Changing a nanobody against a GIY-YIG catalytic domain-containing protein

The target, a GIY-YIG catalytic domain-containing protein from Flavobacteriales: MNEIFKPENFKSLKDLDECKLNFAGIYALRIMDISSFPLQLRSEIEDKKSSIIYIGKASKNLGKRLEEECRGKSHGTFFRGIGALINFKPPKGSLIGKANSNNYKFSSIDSAKIINWMNDNLQFDYLKVEKNIDFIEKDLIKHFEPILNTTHNPKKSKYLALLRKECINIALE

The starting nanobody, numbered sequentially along its chain: QVQLQESGGGLVQAGGSLRLSCAASGSTSSIVLMGWYRQAPGKQREFVAISWPFGDKYAGSVKGRFTISRDNAKNTVYLQMNSLEPEDTAVYYCNVLTTRNSYWGQGTQVTVSA

The two are predicted to dock like this:
């Protein structure tokens, strides 16, 4: 049985062509060089089983999900996590008066920098999956322990949690 | 491309046993998961069992009665079905996942009589 998500099978995130991934599946994101992360996170990563930092799923369209996560089309949990990890903050007070106090966005200028950082530092691979996608994703997260996954991950990053809280606090000032 | 050949279905009395086999051929070096699904008349295809590097998984309704196993040299997955019940009557499908594709067998009928 072949290994899943071998480093040599990953491609640069800048080369993502969402039109070629119009199917259900699971994606993995890996960091090319751990030194691209802050020192505090590197110590948490050194005990991990792999360089995979995030695993996600798409029940219908893997390419669209990867574009949403990695091209700033939405500032979801992964995008906000990356921005926080590479020391970006949302605009001060930008969540004041909004119904969901945790869903801040970075500025347009900072979002572009976050996207460029991801293109330069992250790679992706995928698994085309029709059935049992939730179970397969859960088992992969359990096995690889990706630093940016919080759900199903018993070894999620404490440092990232602090940075996320800091970003929320700034957005509420 | 992967081709799948299922065998081992048939008619059995409740409480009996059957062993299903699914042999994979073709581009088998990329196989990451092998498993079994089933479909009873008028119902949707449902998960039975899968085997992959991170362990075996079973549907709750078959856990303790069914055992999945593999022979990697033959690229074959087996489903040992013990303590069969009439509710296990279905067409059983082999499913194989490669890194880039999913493949299905043609199905083998299992019928469990009271």
């Amino acid at each position: 049985m072949n290994e899943i998500f071998k480093p040599e099978n990953f491609k640069s995130l800048k080369d993502l062509d969402e039109c070629k991934l119009n199917f259900a599946g699971i994606y993995a994101l890996r960091i090319m060089d751990i030194s691209s992360f802050p020192l505090q996170l590197r110590s948490e990563i050194e005990d991990k089983k792999s360089s995979i930092i995030y695993i996600g799923k798409a029940s219908k369209n893997l390419g669209k999900r990867l574009e949403e996560e990695c091209r700033g089309k939405s500032h979801g949990t992964f995008f906000r996590g990356i921005g926080a990890l590479i020391n970006f903050k949302p605009p001060k007070g930008s969540l004041i008066g909004k119904a969901n106090s945790n869903n801040y966005k970075f500025s347009s200028i900072d979002s572009a920098k976050i996207i460029n950082w991801m293109n330069d530092n992250l790679q992706f691979d995928y698994l085309k999956v029709e059935k049992n996608i939730d179970f397969i994703e859960k088992d992969l997260i359990k096995h690889f322990e990706p630093i940016l996954n919080t759900t199903h991950n018993p070894k999620k990053s404490k440092y990232l949690a602090l940075l996320r809280k800091e970003c929320i606090n700034i957005a509420l000032e | 491309q992967v081709q799948l050949q299922e065998s081992g279905g048939g008619l059995v009395q409740a409480g009996g046993s059957l062993r299903l086999s699914c042999a994979a051929s073709g581009s088998t070096s990329s196989i990451v998961l092998m498993g079994w699904y089933r479909q009873a008349p008028g119902k949707q295809r449902e998960f039975v069992a899968i085997s992959w590097p991170f362990g075996d998984k079973y549907a709750g309704s078959v856990k303790g009665r069914f055992t999945i196993s593999r022979d990697n040299a033959k690229n074959t997955v087996y489903l040992q079905m013990n303590s069969l019940e009439p509710e296990d009557t279905a067409v059983y499908y082999c499913n194989v996942l490669t890194t880039r594709n999913s493949y299905w067998g043609q199905g083998t009928q299992v019928t469990v009589s009271a």

All structures and binding outcomes here are predictions, with no experimental measurements behind them.

Are K57R in the binder's CDR2 and T99Q in its CDR3 a good idea or a bad idea for binding? A good idea: predicted affinity rises sharply. Like the lysine before it, R57 lies against target F135, and it adds a salt bridge to D139. T99 only grazed the target strand at Y126 to K128, whereas Q99 touches I4, F5 and L127, hydrogen bonds to D125 and the backbones of F5 and Y126, and pairs its own backbone with that of K128. Either change could be responsible. This candidate becomes the template, the design on which further changes are made.

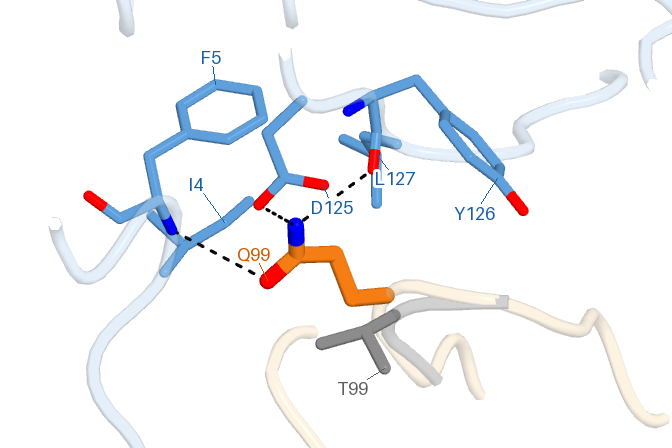
T99Q beside target I4, F5, D125, Y126 and L127, with the old side chain gray, the new one orange and target residues blue. In every panel, a dashed line is a polar contact in that particular model; the text goes by what most predictions agree on, which may be fewer bonds.

How would you characterise the impact of V32K in CDR1 and W52Y in CDR2 on the bound state? Its predicted stability is essentially unaltered. K32 hydrogen bonds to the backbone of target E3, near where valine made only glancing contact. Y52 keeps the tryptophan's hydrogen bond to target D139 but gives up I136 and L140, and binder I31 loses its bond to N2. The gains and losses may cancel, and the template stays.

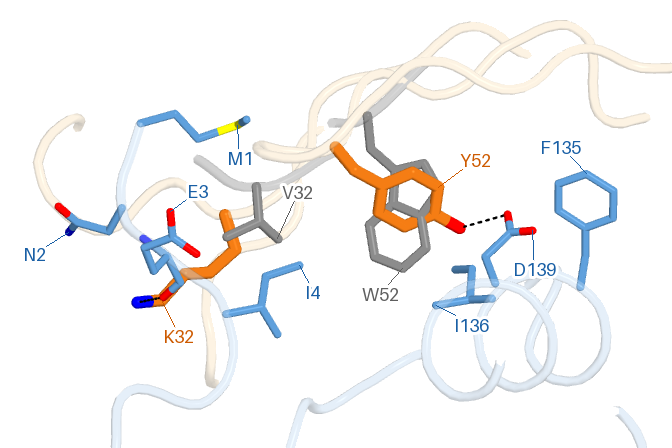
W52Y and V32K near target M1 to I4, F135, I136 and D139.

Following R100S and N101R, both in CDR3, how does the binder compare with the template? It is predicted to bind far worse. R100 formed a salt bridge with target D125, lay against Y126 and bonded to its backbone, while N101 had no lasting contact. Serine may be too short to do that work, or the new arginine may be disruptive. The candidate cannot be placed reliably on the target, so the cause stays open and both changes are dropped.

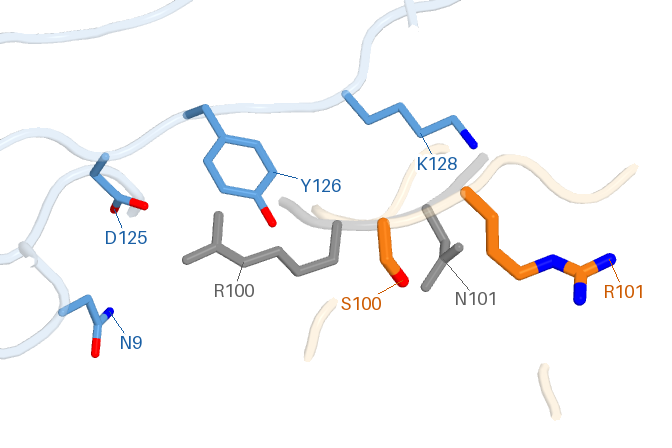
R100S and N101R near target N9, D125, Y126 and K128.

Would a candidate with W52Y and P53Q in CDR2 be expected to bind more weakly than the template, or more strongly? More strongly, the prediction says. Y52 holds on to target I136 and D139, hydrogen bond included, and trades L140 for I4. Proline 53 only touched target M1, but glutamine rests against E3 and hydrogen bonds to the backbone of I4. Binder I31 also pairs backbones with N2. A firmer grip on the target's N-terminal loop, whose backbone offers polar partners, plausibly explains the predicted gain. Both changes enter the template.

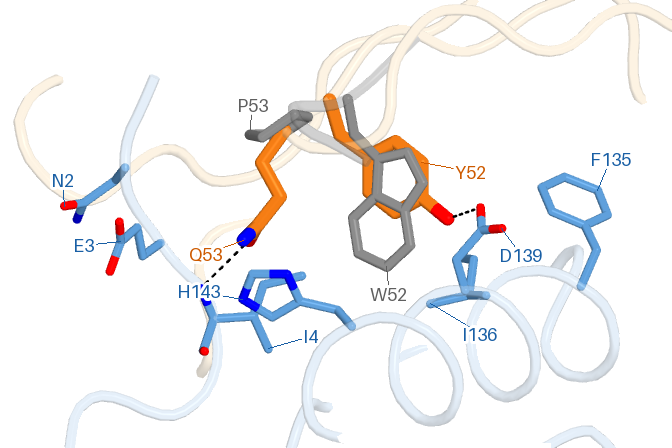
W52Y and P53Q near target N2, E3, I4, F135, I136, D139 and H143.

Would Y52L and Q53F, at those same positions, be predicted to weaken binding? No, comparable binding is predicted. L52 touches only target D139 and has no hydroxyl to bond with it. F53 forfeits the glutamine's hydrogen bond to I4, but spreads over target M1, I4, L140 and H143, while its backbone bonds to D139. Nonpolar contact seems able to make up for the lost polar links. The template is unchanged.

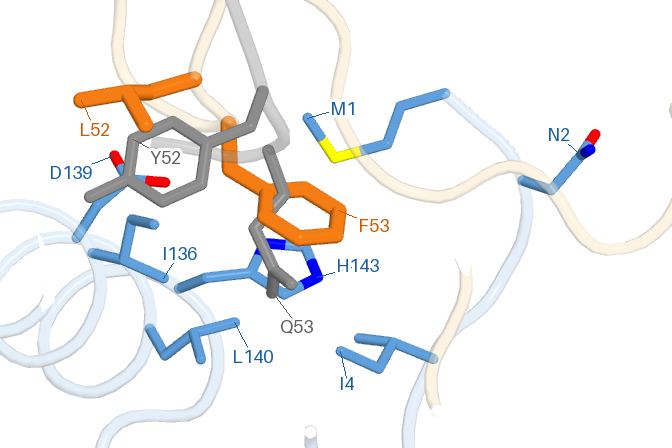
Q53F and Y52L, with the old binder laid onto the new pose, near target M1, I4, D139, L140 and H143.

Are V32K in CDR1 and R100N in CDR3 likely to hurt the interaction? No, they are predicted to help. K32 retains the valine's contacts with target N2 and I4, and its long, amine-tipped side chain suits the added hydrogen bond to the backbone of E3. N100 gives up the salt bridge to target D125 but still leans on Y126 and hydrogen bonds to it, so that bridge appears dispensable. V32K brought no gain in its earlier pairing, and the credit cannot be divided here. Both changes join the template.

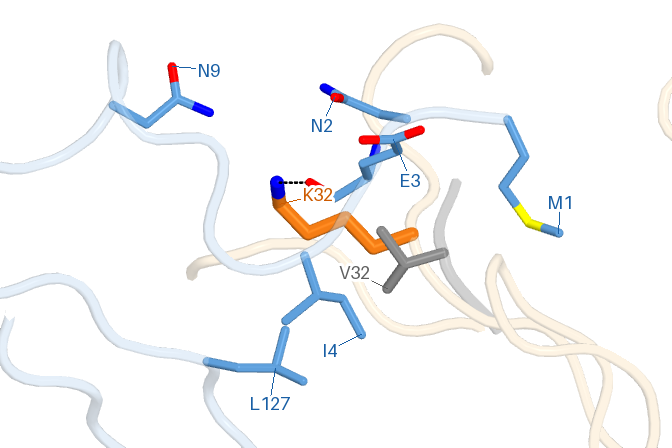
V32K near target M1 to I4, N9 and L127.

What about I50V in CDR2 with N100T in CDR3: good idea or bad? Bad, as predicted binding drops steeply. I50 rested against target F135, which valine, a carbon shorter, scarcely reaches. T100 still touches target Y126 but no longer hydrogen bonds to it, and binder L97 loses V129. These conservative substitutions seem to loosen separate parts of the interface at once, and neither is kept.

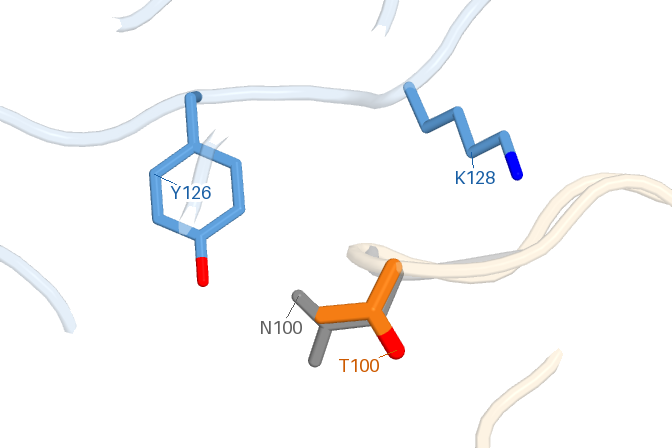
N100T beside target Y126 and K128.

What do Y52V in CDR2 and L97R in CDR3 do to the bound state? They destabilise it greatly in the prediction. V52 touches target F135 and D139 but loses I4 and the hydrogen bond to D139. R97 keeps the leucine's contacts with target L127 and V129, bonds to the backbone of K128 and forms a salt bridge with E130. Burying a charge beside nonpolar residues may cost more than these links repay, or valine may be too small at 52. The template stands.

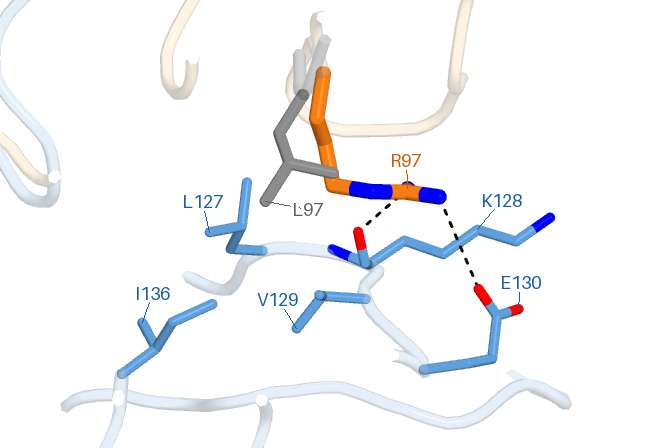
L97R near target L127 to E130 and I136.

With I31L in CDR1 and F54L in CDR2, how does the binder measure up to the template? It is expected to bind worse. L31 preserves the backbone pairing with target N2 but loses M1. F54 lay against L140, H143 and F144 on a target helix, whereas leucine touches D139, L140 and H143 and misses F144. An aromatic ring probably covers this patch better, though the change at 31 may share the blame. Neither is carried forward.

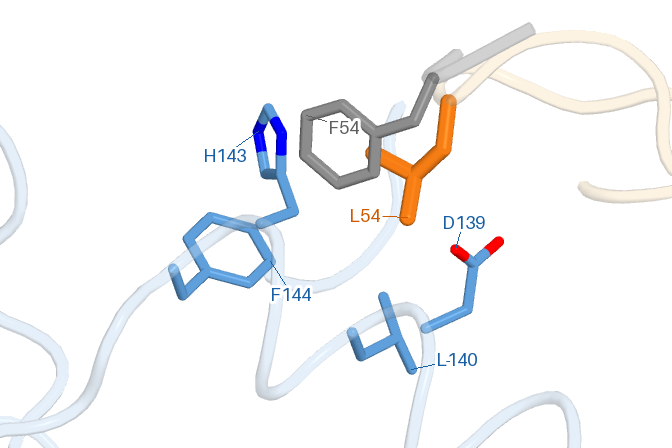
F54L beside target D139, L140, H143 and F144.

Would L33P in CDR1 and S51G in CDR2 make predicted binding weaker or stronger? Most likely much weaker, with no dependable bound arrangement predicted. L33 only brushed target M1, I4 and I136, and S51 only brushed M1, so lost contacts explain little. Proline restricts a backbone and glycine frees it, which may disturb the loops that present neighbouring side chains. The template is retained.

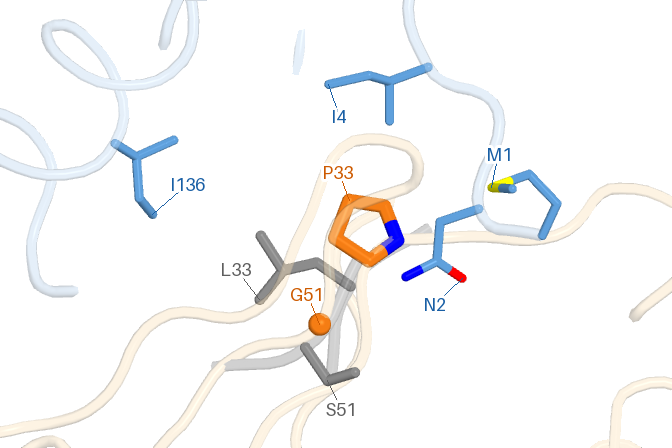
L33P and S51G near target M1, N2, I4 and I136.

Is a candidate with R57K and Q99T, which restore the starting residues, expected to bind less well than the template? No, similar binding is expected. K57 keeps the contact with target F135 and the salt bridge to D139, losing the hydrogen bond to H143. T99 loses the bond to target D125 but still touches Y126 and pairs backbones with K128. Interactions that arrived with arginine and glutamine thus survive without them, perhaps because the other changes now steady the pose. The template keeps R57 and Q99.

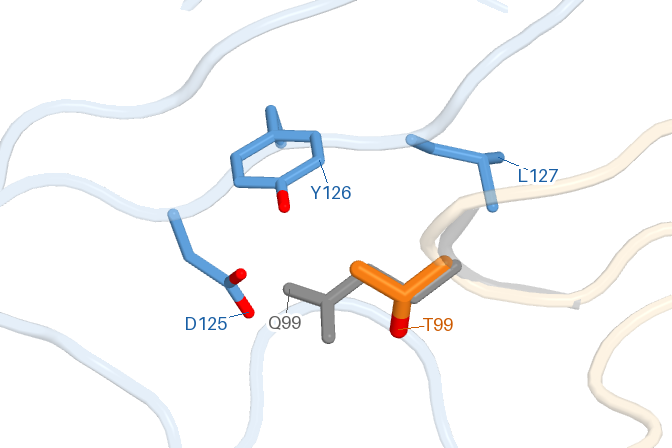
Q99T beside target D125, Y126 and L127.

Could you say whether L97G and S102T, both in CDR3, are likely to harm the interaction? Yes, they are predicted to harm it. Glycine has no side chain to replace the leucine's contact with target L127 and V129. T102 stays against target E130 but loses the serine's hydrogen bond to it. Uncovering the nonpolar pair is a plausible cause, as is the missing bond. Both changes are set aside.

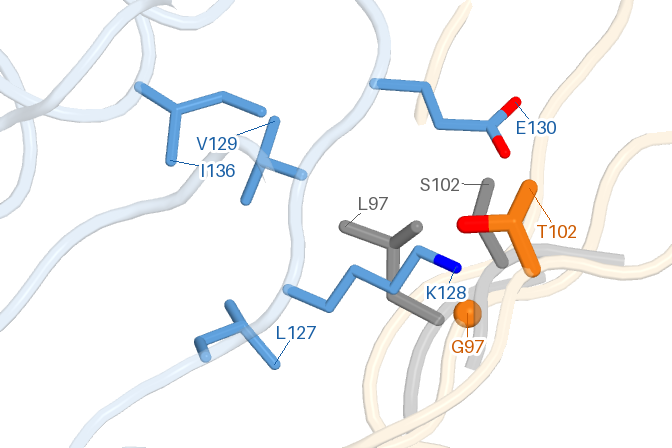
S102T and L97G near target L127 to E130 and I136.

Is it a good or a bad idea to combine F54Q in CDR2 with Q99V in CDR3? A bad one: predicted affinity falls a long way, and the binder's placement becomes uncertain. Glutamine removes the ring that covered target L140, H143 and F144, and valine cannot hydrogen bond to target D125. Since the similarly shaped threonine was tolerated at 99, suspicion falls more on position 54, although this candidate does not isolate it. The template remains.

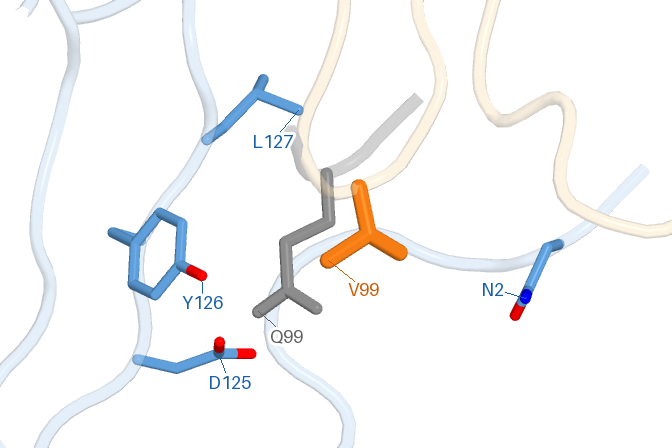
Q99V, with the candidate laid onto the earlier design's pose, near target N2, D125, Y126 and L127.

How is the bound state affected by K32P in CDR1 and Y52A in CDR2? It is predicted to be severely destabilised, and no trustworthy pose emerges. Proline cannot supply the lysine's hydrogen bond to target E3 and may bend CDR1. Alanine is presumably too small to span target I4 and D139 as tyrosine did. Both changes are discarded.

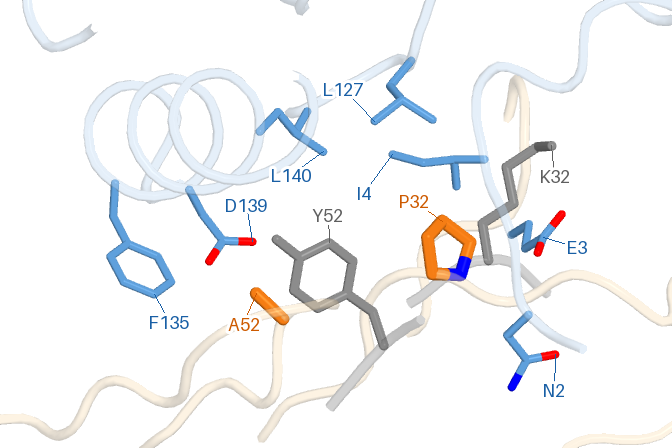
K32P and Y52A near target N2, E3, I4, L127, F135, D139 and L140.

After K32N in CDR1 and N101Q in CDR3, how does binding compare with the template's? It is far worse in the prediction. Yet N32 still touches target I4 and hydrogen bonds to the backbones of N2 and E3, and binder position 101 merely loses a faint contact with target K128. Binder Q53 slips off I4 and F54 off F144, but the contacts do not really explain so large a fall. The template is left as it is.

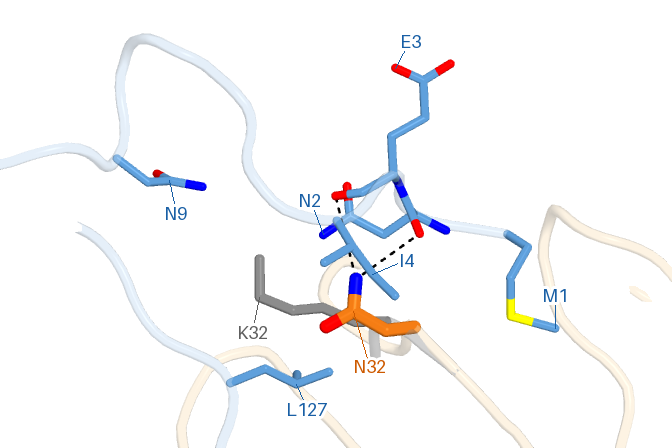
K32N near target M1 to I4, N9 and L127.

Would a candidate with L33M in CDR1 and R57E in CDR2 be expected to bind more weakly or more strongly? Probably neither, as the predictions are roughly equal. M33 settles against target I136, which leucine hardly reached. E57 still lies against target F135 and D139, but swaps the salt bridge for a like charge near D139 and loses the bond to H143. Methionine may offset that cost, or charge at 57 may matter less than contact with F135. These changes are not adopted.

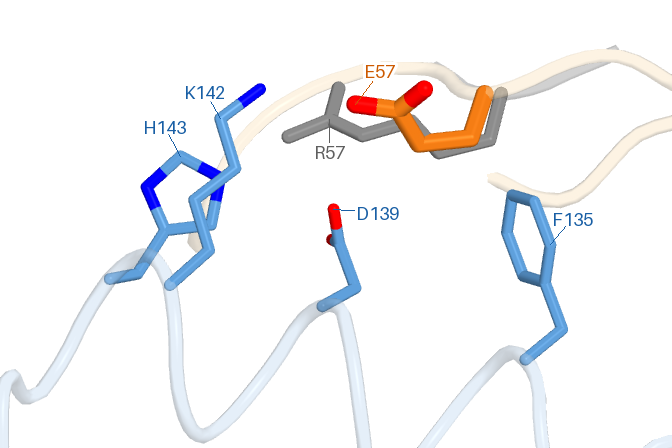
R57E near target F135, D139, K142 and H143.

The best design overall carries V32K, W52Y, P53Q, K57R, T99Q and R100N. It is predicted to bind far better than the start, with a confidently modelled interface.

Its sequence: QVQLQESGGGLVQAGGSLRLSCAASGSTSSIKLMGWYRQAPGKQREFVAISYQFGDRYAGSVKGRFTISRDNAKNTVYLQMNSLEPEDTAVYYCNVLTQNNSYWGQGTQVTVSA

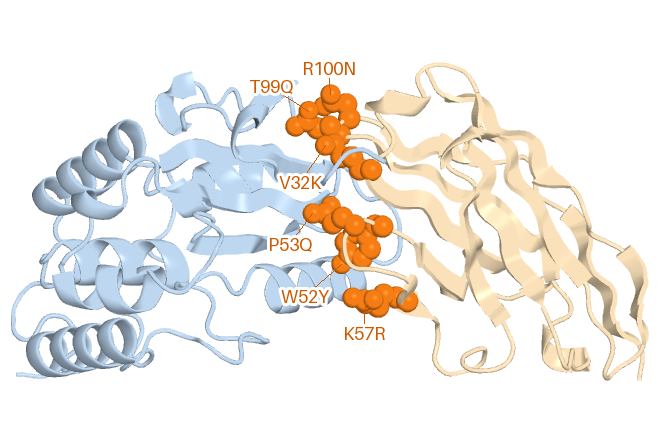
The final complex, with the target pale blue, the binder pale orange and side chains that differ from the start as orange spheres.

The predictions favor a binder that holds the target's N-terminal loop, helix and strand together, though paired changes leave each residue's share uncertain. At the loop, they favor backbone pairing from binder I31 and hydrogen bonds to the target backbone from K32 and Q53. Along the helix, they favor isoleucine at 50 against target F135, a sizeable residue such as tyrosine at 52 beside D139, and an aromatic ring at 54 over L140, H143 and F144. Along the strand, they favor leucine at 97 against target L127 and V129, backbone pairing from 99 to K128, and a hydrogen bond from 100 to Y126, with binder S102 and W104 bonding to the adjoining E130.

Binder positions 57 and 99 appear tolerant once the rest is in place, and added salt bridges are no guarantee of better predicted binding. The predictions argue against shrinking the side chains at 50, 54 and 97, placing valine or alanine at 52, asparagine at 32, serine or threonine at 100 or arginine at 97, and putting proline into CDR1.